The starting design is a nanobody of 120 residues, modelled against a bacterial protein of the DUF3630 family.

Target sequence: MSGLKNILFSDKPGKPLEVDICAVPGWDGFDKLIQFLKNEYSVEIINCIDGPDARRWTLKAEGQEFELRHEDPYGNSLVAPTSASESIVRKIALDLEKRLAHLR

Starting nanobody: QVQLQESGGGLVQAGGSLRLSCAASGSISNLNTMGWYRQAPGKQRELVAAITTGRNTNYANSVKGRFTISRDNAANTVYLQMNSLKPEDTAVYYCNVIEFNFVADDEDYWGQGTQVTVSS

Predicted structure:
């Protein structure tokens, strides 16, 4: 039986890699994800854009830029805007999937 | 519940070395920060060093270059190698573990402390 997933990959040709972090929703969840990334990946925060119902932060780790996004009501996601940043986003997403497994 | 067991404190001459250990047992998550704080008589407790599960480190300026924090994730054990000890390093050293939680408040645990005394 298929259950709710903690992490959903959207990895389609012609689109940036996007990973929905379903188990960590909401505005406050975004802040917890940022803290996790700073603690475990030493991310550098390049740019922060916060609106009334959305957030788009540009982050850098292991020499590659990627994004953490929040969009009401959809939640939080990691985005690799170029093919060069896909490996770091996949690495983080798989790590999160493993760590979040015990929440369910 | 997390239980912390510290070891390695003692008396040492200035210029000497000590290695502190702290083992965490019980139900501990796979995402935490382990560290050492110290408190000398009449002073506030201060961070000495901390290390995340991903092995990112943070040191107080007063100990950089002399102290090295490390961890064994399989054993849930944190170590503090203290070299070139000075009398001003004399303090009670406390082990600290902070369990990170994505959806709730972090949880904070403290050891009982171990005395380090550096004689001149």
């Amino acid at each position: 039986m298929s259950g709710l997933k903690n992490i959903l990959f959207s990895d389609k040709p012609g689109k940036p890699l996007e990973v929905d972090i379903c188990a960590v929703p909401g505005w406050d969840g975004f802040d917890k994800l940022i803290q996790f990334l700073k603690n475990e990946y030493s991310v550098e925060i390049i740019n922060c854009i916060d609106g009334p119902d959305a957030r788009r932060w540009t982050l850098k780790a292991e020499g590659q830029e990627f994004e953490l996004r929040h969009e009401d009501p959809y939640g939080n996601s990691l985005v690799a805007p170029t093919s060069a940043s896909e490996s770091i986003v996949r690495k983080i997403a798989l790590d999160l999937e493993k760590r979040l497994a015990h929440l369910r | 519940q997390v239980q912390l067991q510290e070891s390695g404190g003692g008396l040492v001459q200035a210029g000497g070395s000590l290695r502190l250990s702290c083992a965490a047992s019980g139900s501990i998550s796979n995402l935490n920060t382990m560290g050492w704080y110290r408190q000398a008589p009449g002073k506030q407790r201060e961070l000495v060093a901390a290390i995340t599960t991903g092995r990112n480190t943070n040191y107080a300026n007063s100990v950089k270059g002399r102290f090295t924090i490390s961890r064994d994730n399989a054993a849930n054990t944190v170590y503090l190698q203290m070299n070139s000890l000075k009398p001003e390093d004399t303090a009670v050293y406390y082990c600290n573990v902070i369990e990170f939680n994505f959806v709730a408040d972090d949880e904070d645990y403290w050891g009982q402390g171990t005395q380090v005394t550096v004689s001149s």

Numbering runs sequentially along each chain, with no antibody scheme. Every structure here is predicted, and every effect is a computed judgment of the interface rather than a measurement.

The nanobody sits across two target helices. From CDR3, Phe102 reaches a hydrophobic patch made of the target's Val24, Leu33, Phe36, Leu96 and Leu100. The binder's Phe100 lies against target Lys32, Gln35 and Phe36, and its Asp106 forms a salt bridge with that lysine. From CDR1, Leu31 rests on target Phe36, Glu40 and Arg99. CDR2 supplies hydrogen bonds to target Asn39, Glu40 and Ser42. Each new design mutates the baseline, meaning the best design so far.

Q: Could serine in place of both Thr53 and Phe100 boost the binder's predicted affinity?

A: No, it likely stays level, so the baseline is unchanged. Thr53 only grazes the target's Glu40 and Arg99, whereas Ser53 hydrogen-bonds to both. Meanwhile, Ser100 keeps none of the phenylalanine's contacts with target Lys32, Gln35 and Phe36. A polar gain may be offsetting lost packing.

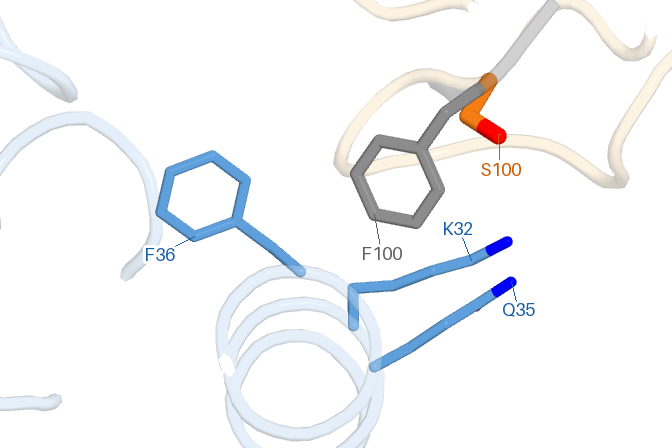
Serine in place of binder Phe100, with the old side chain in gray, the new one in orange, and target Lys32, Gln35 and Phe36 in blue. In every panel, a dashed line is a polar contact in that particular model; the text follows the consensus of the predictions, so the two can differ.

Q: Does tryptophan in place of Leu31, with tyrosine in place of Asn101, weaken predicted binding?

A: No, it strengthens it, and both mutations enter the baseline. Trp31 keeps the leucine's contacts with target Phe36 and Glu40, leaves Arg99, and reaches Lys32 and Gln35. The binder's Phe100 gives up Lys32 and Phe36, while its Thr53 gains hydrogen bonds to Glu40 and Arg99. Tyr101 simply keeps the backbone hydrogen bond to Lys32. A broad ring covering the helix is a plausible explanation, though neither mutation is tested alone.

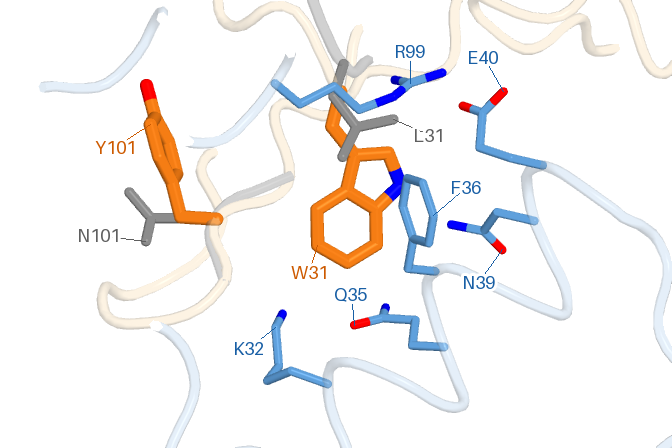
Tryptophan in place of binder Leu31 and tyrosine in place of Asn101, with target Lys32, Gln35, Phe36, Glu40 and Arg99.

Q: Quick sanity check on tryptophan in place of Phe102: gain, loss, or wash?

A: A predicted gain, and this becomes the baseline. In the preceding baseline, the phenylalanine touches target Val24, Lys32, Leu33, Phe36, Leu96 and Leu100. Tryptophan keeps them all and extends to target Leu103. This lone mutation earns the credit, probably because the larger ring buries more of the hydrophobic patch.

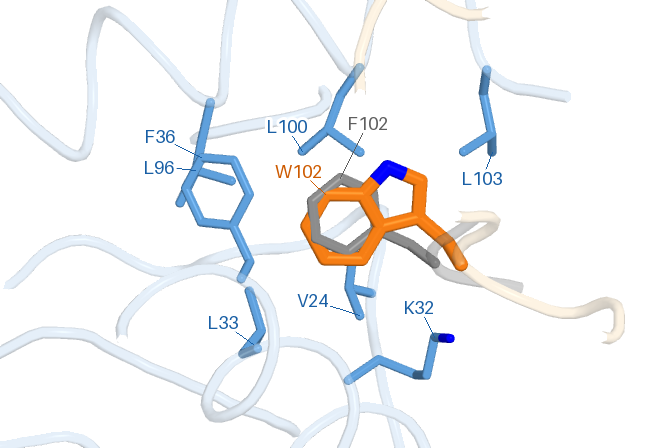
Tryptophan in place of binder Phe102, among target Val24, Leu33, Phe36, Leu96, Leu100 and Leu103.

Q: Could leucine in place of Ile28, with glycine in place of Asn56, tighten the modelled binding?

A: No, it likely weakens it sharply, and both are dropped. Asn56 hydrogen-bonds to the target's Asn39 backbone and Ser42, and leans on Glu40. Glycine, with no side chain, does none of this. Ile28 has only a faint contact with target Arg104 to lose, so position 56 is the stronger suspect.

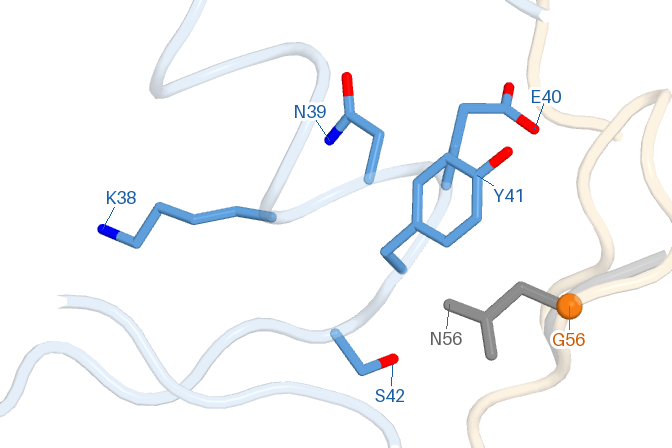
Glycine in place of binder Asn56, beside target Asn39, Glu40 and Ser42.

Q: Does serine in place of Thr53, with phenylalanine in place of Trp102, weaken predicted binding?

A: No, it looks unaffected, and the baseline stays. Ser53 makes the same hydrogen bonds to target Glu40 and Arg99 that threonine now makes. Phe102 loses target Lys32 and Leu103 but holds the core of the patch. Either tryptophan's advantage is modest, or the serine makes up for its removal.

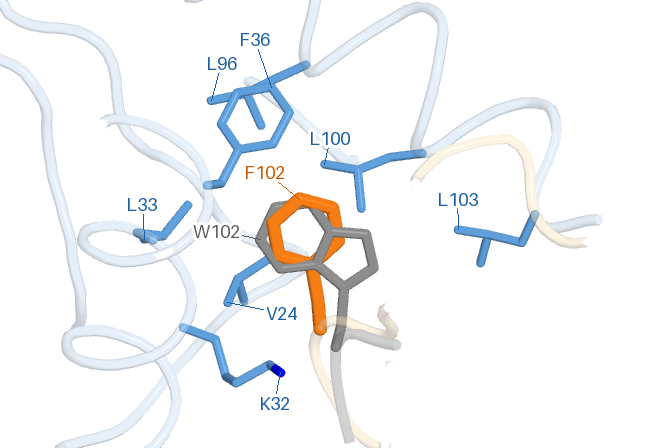
Phenylalanine in place of binder Trp102, with target Val24, Lys32, Leu33, Phe36, Leu96, Leu100 and Leu103.

Q: What about valine in place of Thr33 and methionine in place of Ala104: gain, loss, or wash?

A: A large predicted loss. The binder's Thr33 hydrogen-bonds to target Asn39, and its Ala104 just brushes target Lys32. Valine has threonine's shape without the hydroxyl, so it cannot make that bond, and methionine adds bulk. The mutant has no reliable placement on the target, leaving either explanation open.

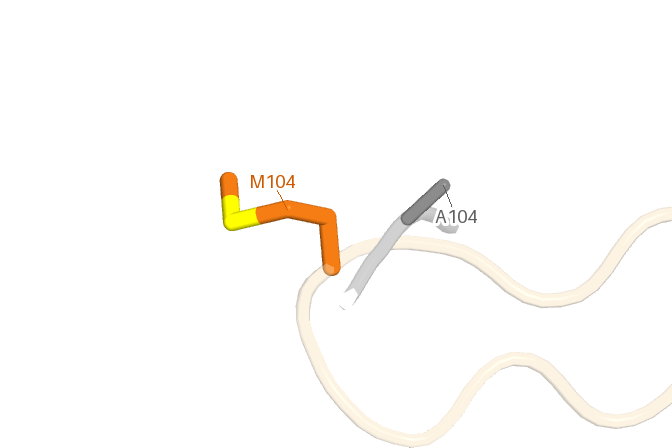
Methionine in place of binder Ala104, overlaid on the baseline pose, with no target residue near enough to draw.

Q: Could isoleucine in place of Ser29 raise the predicted affinity?

A: No, it likely lowers it a great deal, and the binding position becomes uncertain. Ser29 has no lasting contact with the target, so contacts don't explain this. Perhaps a bulky, branched side chain disturbs the shape of CDR1, which must present the binder's Asn30 and Trp31.

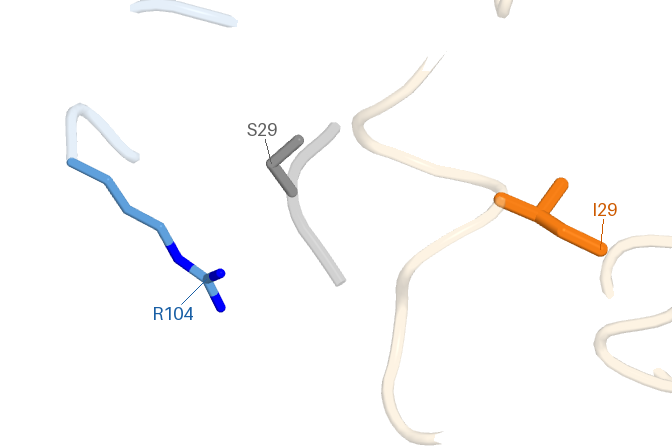
Isoleucine in place of binder Ser29, overlaid on the baseline pose, with target Arg104.

Q: Does glycine in place of Asn30, with phenylalanine in place of Thr33, weaken the computed binding?

A: Yes, severely, and no dependable complex emerges. Asn30 rests against target Arg99 and hydrogen-bonds with it, using the backbone of each. Glycine removes the side chain and may loosen the loop. Phenylalanine, like valine before it, cannot supply Thr33's hydrogen bond to target Asn39, though again a second mutation clouds the cause.

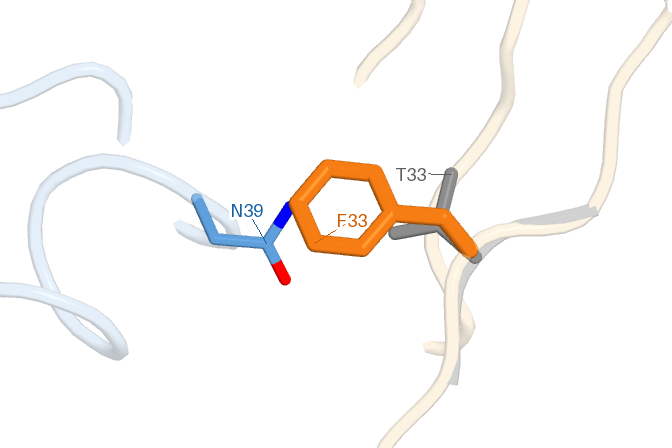
Phenylalanine in place of binder Thr33, overlaid on the baseline pose, with target Asn39.

Q: Quick check on aspartate in place of Ser27 and tyrosine in place of Asn56: gain, loss, or wash?

A: A heavy loss in predicted binding. Asp27 turns a hydrogen bond with target Arg104 into a salt bridge, which looks favorable on paper. Tyr56 lies against target Glu40 and Tyr41 but gives up the hydrogen bonds to Asn39 and Ser42, and the binder's Thr52 loses hold of Glu40. Ring packing seems a poor substitute for that polar network.

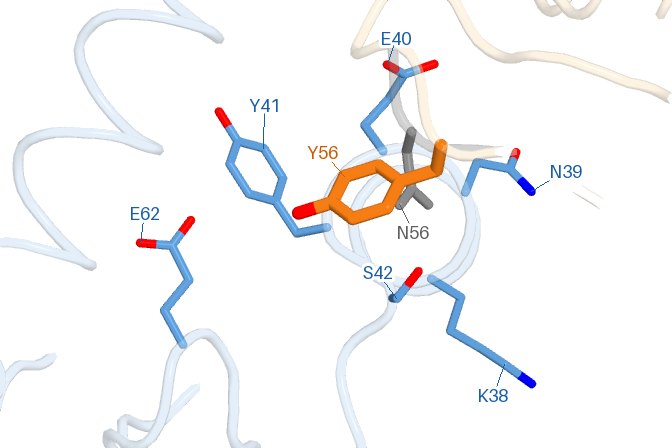
Tyrosine in place of binder Asn56, with target Asn39, Glu40, Tyr41 and Ser42.

Q: Could leucine in place of Ile28, with tyrosine in place of Phe100, improve predicted binding?

A: No, it likely falls steeply, with no trustworthy fit to inspect. In the baseline, Phe100 sits against target Gln35 and Asn39, where an extra hydroxyl might not fit. But Leu28 has appeared in another poor design, and could be upsetting CDR1 despite how lightly the isoleucine touches target Arg104.

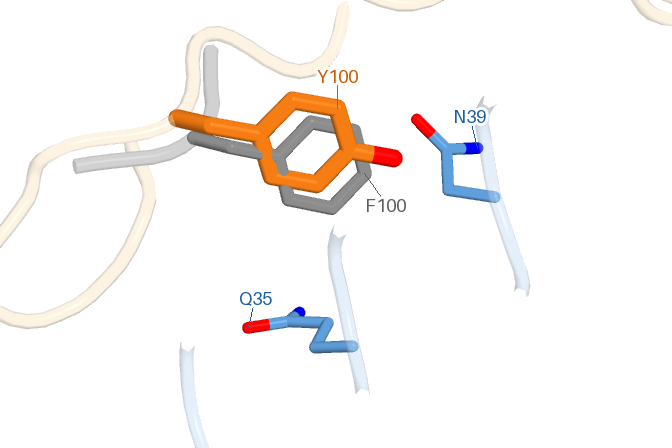
Tyrosine in place of binder Phe100, overlaid on the baseline pose, with target Gln35 and Asn39.

Q: Does glutamine in place of Asn56, with leucine in place of Phe100, weaken predicted binding?

A: Yes, by a lot, and the docking becomes unreliable. Glutamine keeps the amide but is one carbon longer, which may spoil the geometry of the bonds to target Asn39 and Ser42. Leucine removes the flat ring lying on target Gln35 and Asn39. Since an earlier design tolerates serine at position 100, suspicion leans toward position 56.

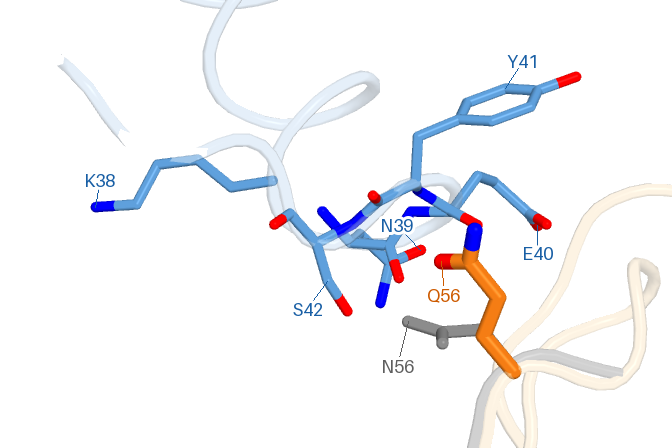
Glutamine in place of binder Asn56, overlaid on the baseline pose, with target Asn39, Glu40 and Ser42.

Q: Valine in place of Trp31 and histidine in place of Asn32: gain, loss, or wash?

A: A big predicted loss, and the nanobody shifts on the target. In the baseline, Trp31 covers target Lys32, Gln35 and Phe36 and hydrogen-bonds to Asn39. Valine reaches only Phe36 and Arg99. The binder's His32, like the asparagine it replaces, hardly meets target Glu40. The missing tryptophan ring is the likelier cause.

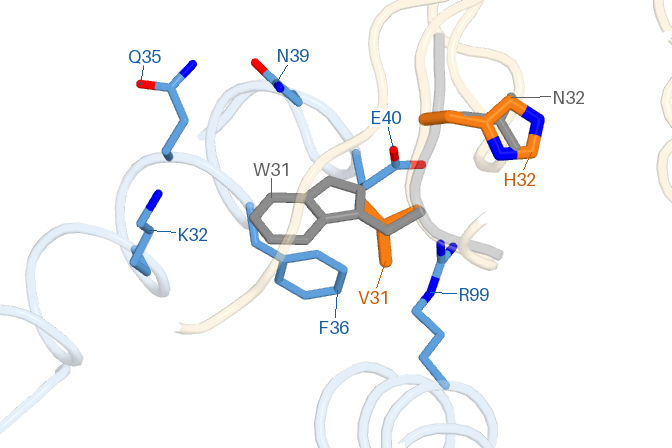
Valine in place of binder Trp31 and histidine in place of Asn32, with target Lys32, Gln35, Phe36, Asn39, Glu40 and Arg99.

Q: Could glutamate in place of Asn56, with threonine in place of Trp102, boost the expected affinity?

A: No, it likely drops drastically, and the model finds no convincing arrangement. Glutamate would bring a negative charge next to target Glu40, where asparagine offers a neutral hydrogen-bond donor. Threonine is probably too small and polar for the patch around target Phe36 and Leu100. Either could be enough.

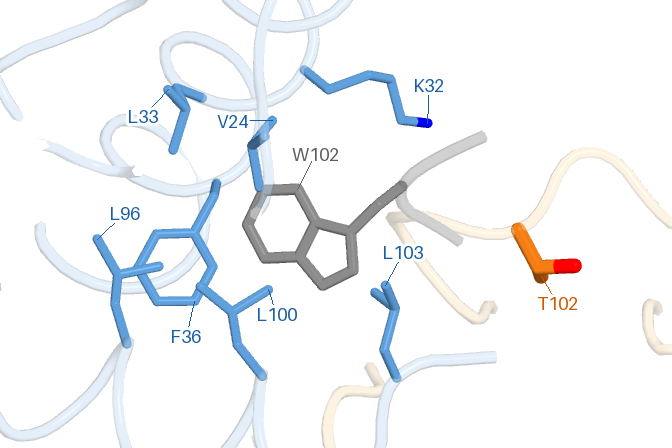
Threonine in place of binder Trp102, overlaid on the baseline pose, with target Val24, Leu33, Phe36, Leu96 and Leu100.

Q: Does serine in place of both Thr52 and Thr53 weaken predicted binding?

A: No, it strengthens it, and the pair joins the baseline. Ser52 keeps the threonine's hydrogen bond and packing with target Glu40, while losing contact with Asn39. Ser53 keeps the bonds to target Glu40 and Arg99 and adds one from its own backbone to Glu40. Shedding the methyl groups may let CDR2 settle around the glutamate. Earlier designs with Ser53 come out level, so the benefit may depend on Ser52 or on the combination.

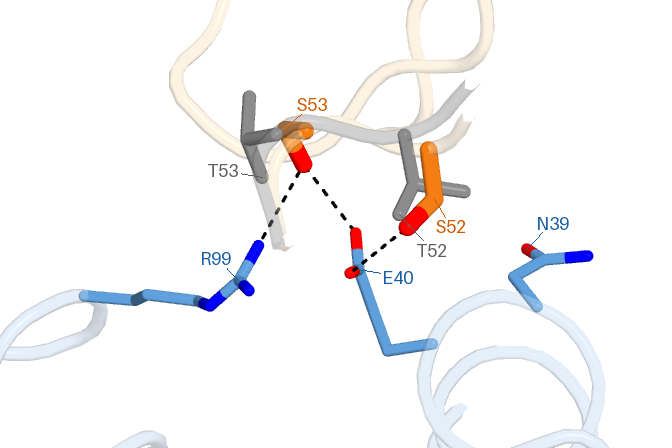
Serine in place of binder Thr52 and Thr53, with target Asn39, Glu40 and Arg99.

Q: Sanity check on leucine in place of both Gly54 and Phe100: gain, loss, or wash?

A: A large computed loss, with the binder's position left in doubt. Gly54 hydrogen-bonds to target Glu40 through its backbone, and a side chain here could crowd or reshape the turn. Leu100 again removes the ring that meets target Gln35 and Asn39, so the blame can't be divided.

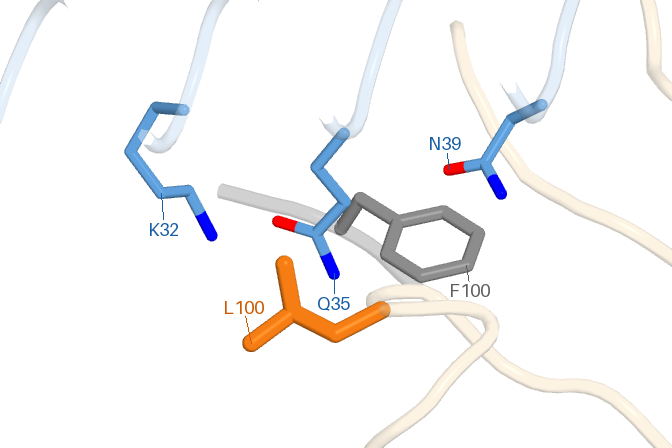
Leucine in place of binder Phe100, overlaid on the baseline pose, with target Lys32, Gln35 and Asn39.

Q: Could arginine in place of Asn30, with asparagine in place of Tyr101, strengthen the modelled binding?

A: No, it likely weakens it greatly. Arg30 keeps its backbone bond to target Arg99 but trades the other contacts there for packing and a hydrogen bond with target His102. The binder's Ser53 also loses its backbone bond to Glu40. Asn101 retains the backbone bond to target Lys32. A positive charge near Arg99 may be unwelcome, or the tyrosine may matter in a way its contacts don't reveal.

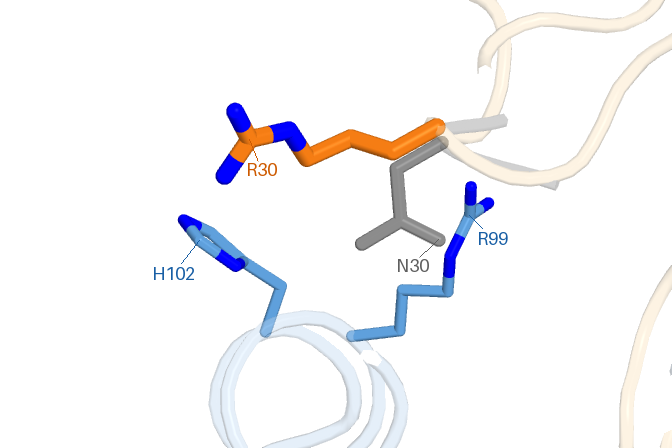
Arginine in place of binder Asn30, with target Arg99 and His102.

Q: Does lysine in place of Ser52, with proline in place of Gly54, weaken predicted binding?

A: Yes, dramatically, and no credible pose remains. Lysine might seem a natural partner for target Glu40, but it is far longer than the serine that hydrogen-bonds there. Proline has no backbone NH to donate, so it would be expected to break Gly54's bond to the same glutamate.

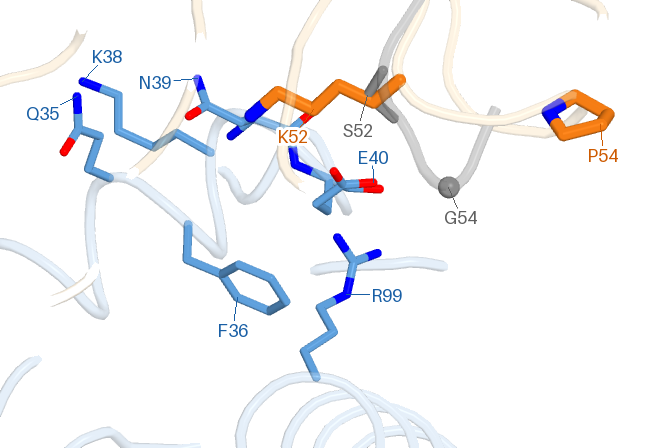
Lysine in place of binder Ser52 and proline in place of Gly54, overlaid on the baseline pose, with target Asn39, Glu40 and Arg99.

Q: Quick sanity check on tyrosine in place of Val103: gain, loss, or wash?

A: A wash in the prediction, so valine stays. The binder's Val103 has no consistent target contact, while tyrosine hydrogen-bonds to the backbone of target Ala23 and rests on target Leu103. These additions may be too peripheral to count for much.

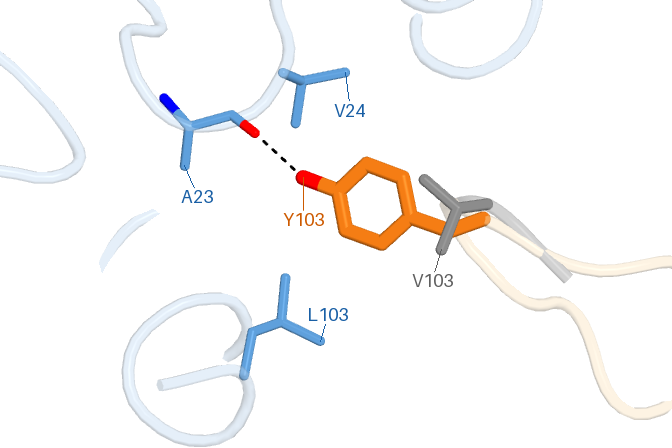
Tyrosine in place of binder Val103, with target Ala23, Val24 and Leu103.

The best design overall carries Trp31, Ser52, Ser53, Tyr101 and Trp102. It is predicted to bind far better than the starting nanobody, with a confidently modelled interface.

Final nanobody: QVQLQESGGGLVQAGGSLRLSCAASGSISNWNTMGWYRQAPGKQRELVAAISSGRNTNYANSVKGRFTISRDNAANTVYLQMNSLKPEDTAVYYCNVIEFYWVADDEDYWGQGTQVTVSS

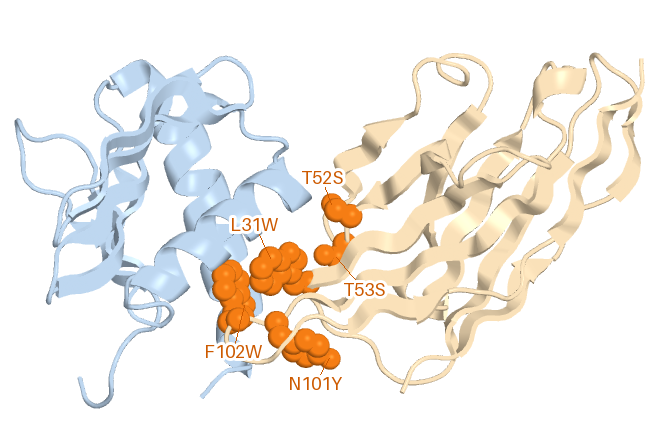
The final complex, with the target in pale blue, the binder in pale orange, and side chains that differ from the start as orange spheres.

For this target, the predictions favor large aromatic side chains at two binder positions. Tryptophan at 31 lies across the helix bearing target Lys32, Gln35 and Phe36. Tryptophan at 102 covers the hydrophobic patch of target Val24, Leu33, Phe36, Leu96, Leu100 and Leu103, with phenylalanine a workable alternative. Nearby, the binder's Phe100 meets Gln35 and Asn39, while its Asp106 and the backbone of Tyr101 hold Lys32.

Around target Glu40, the predictions favor small residues that hydrogen-bond: serines at binder positions 52 and 53, glycine at 54, and asparagine at 56 to reach target Asn39 and Ser42. In CDR1, they favor keeping Asn30 against target Arg99, along with Ile28, Ser29 and Thr33.

The changes to avoid are shrinking either aromatic anchor to valine or threonine, crowding CDR2, replacing Asn56, and putting isoleucine at 29. Only the last is tested alone, so the other warnings are less certain. New contacts at the rim, such as those to target Arg104 or Ala23, bring no predicted gain in these designs.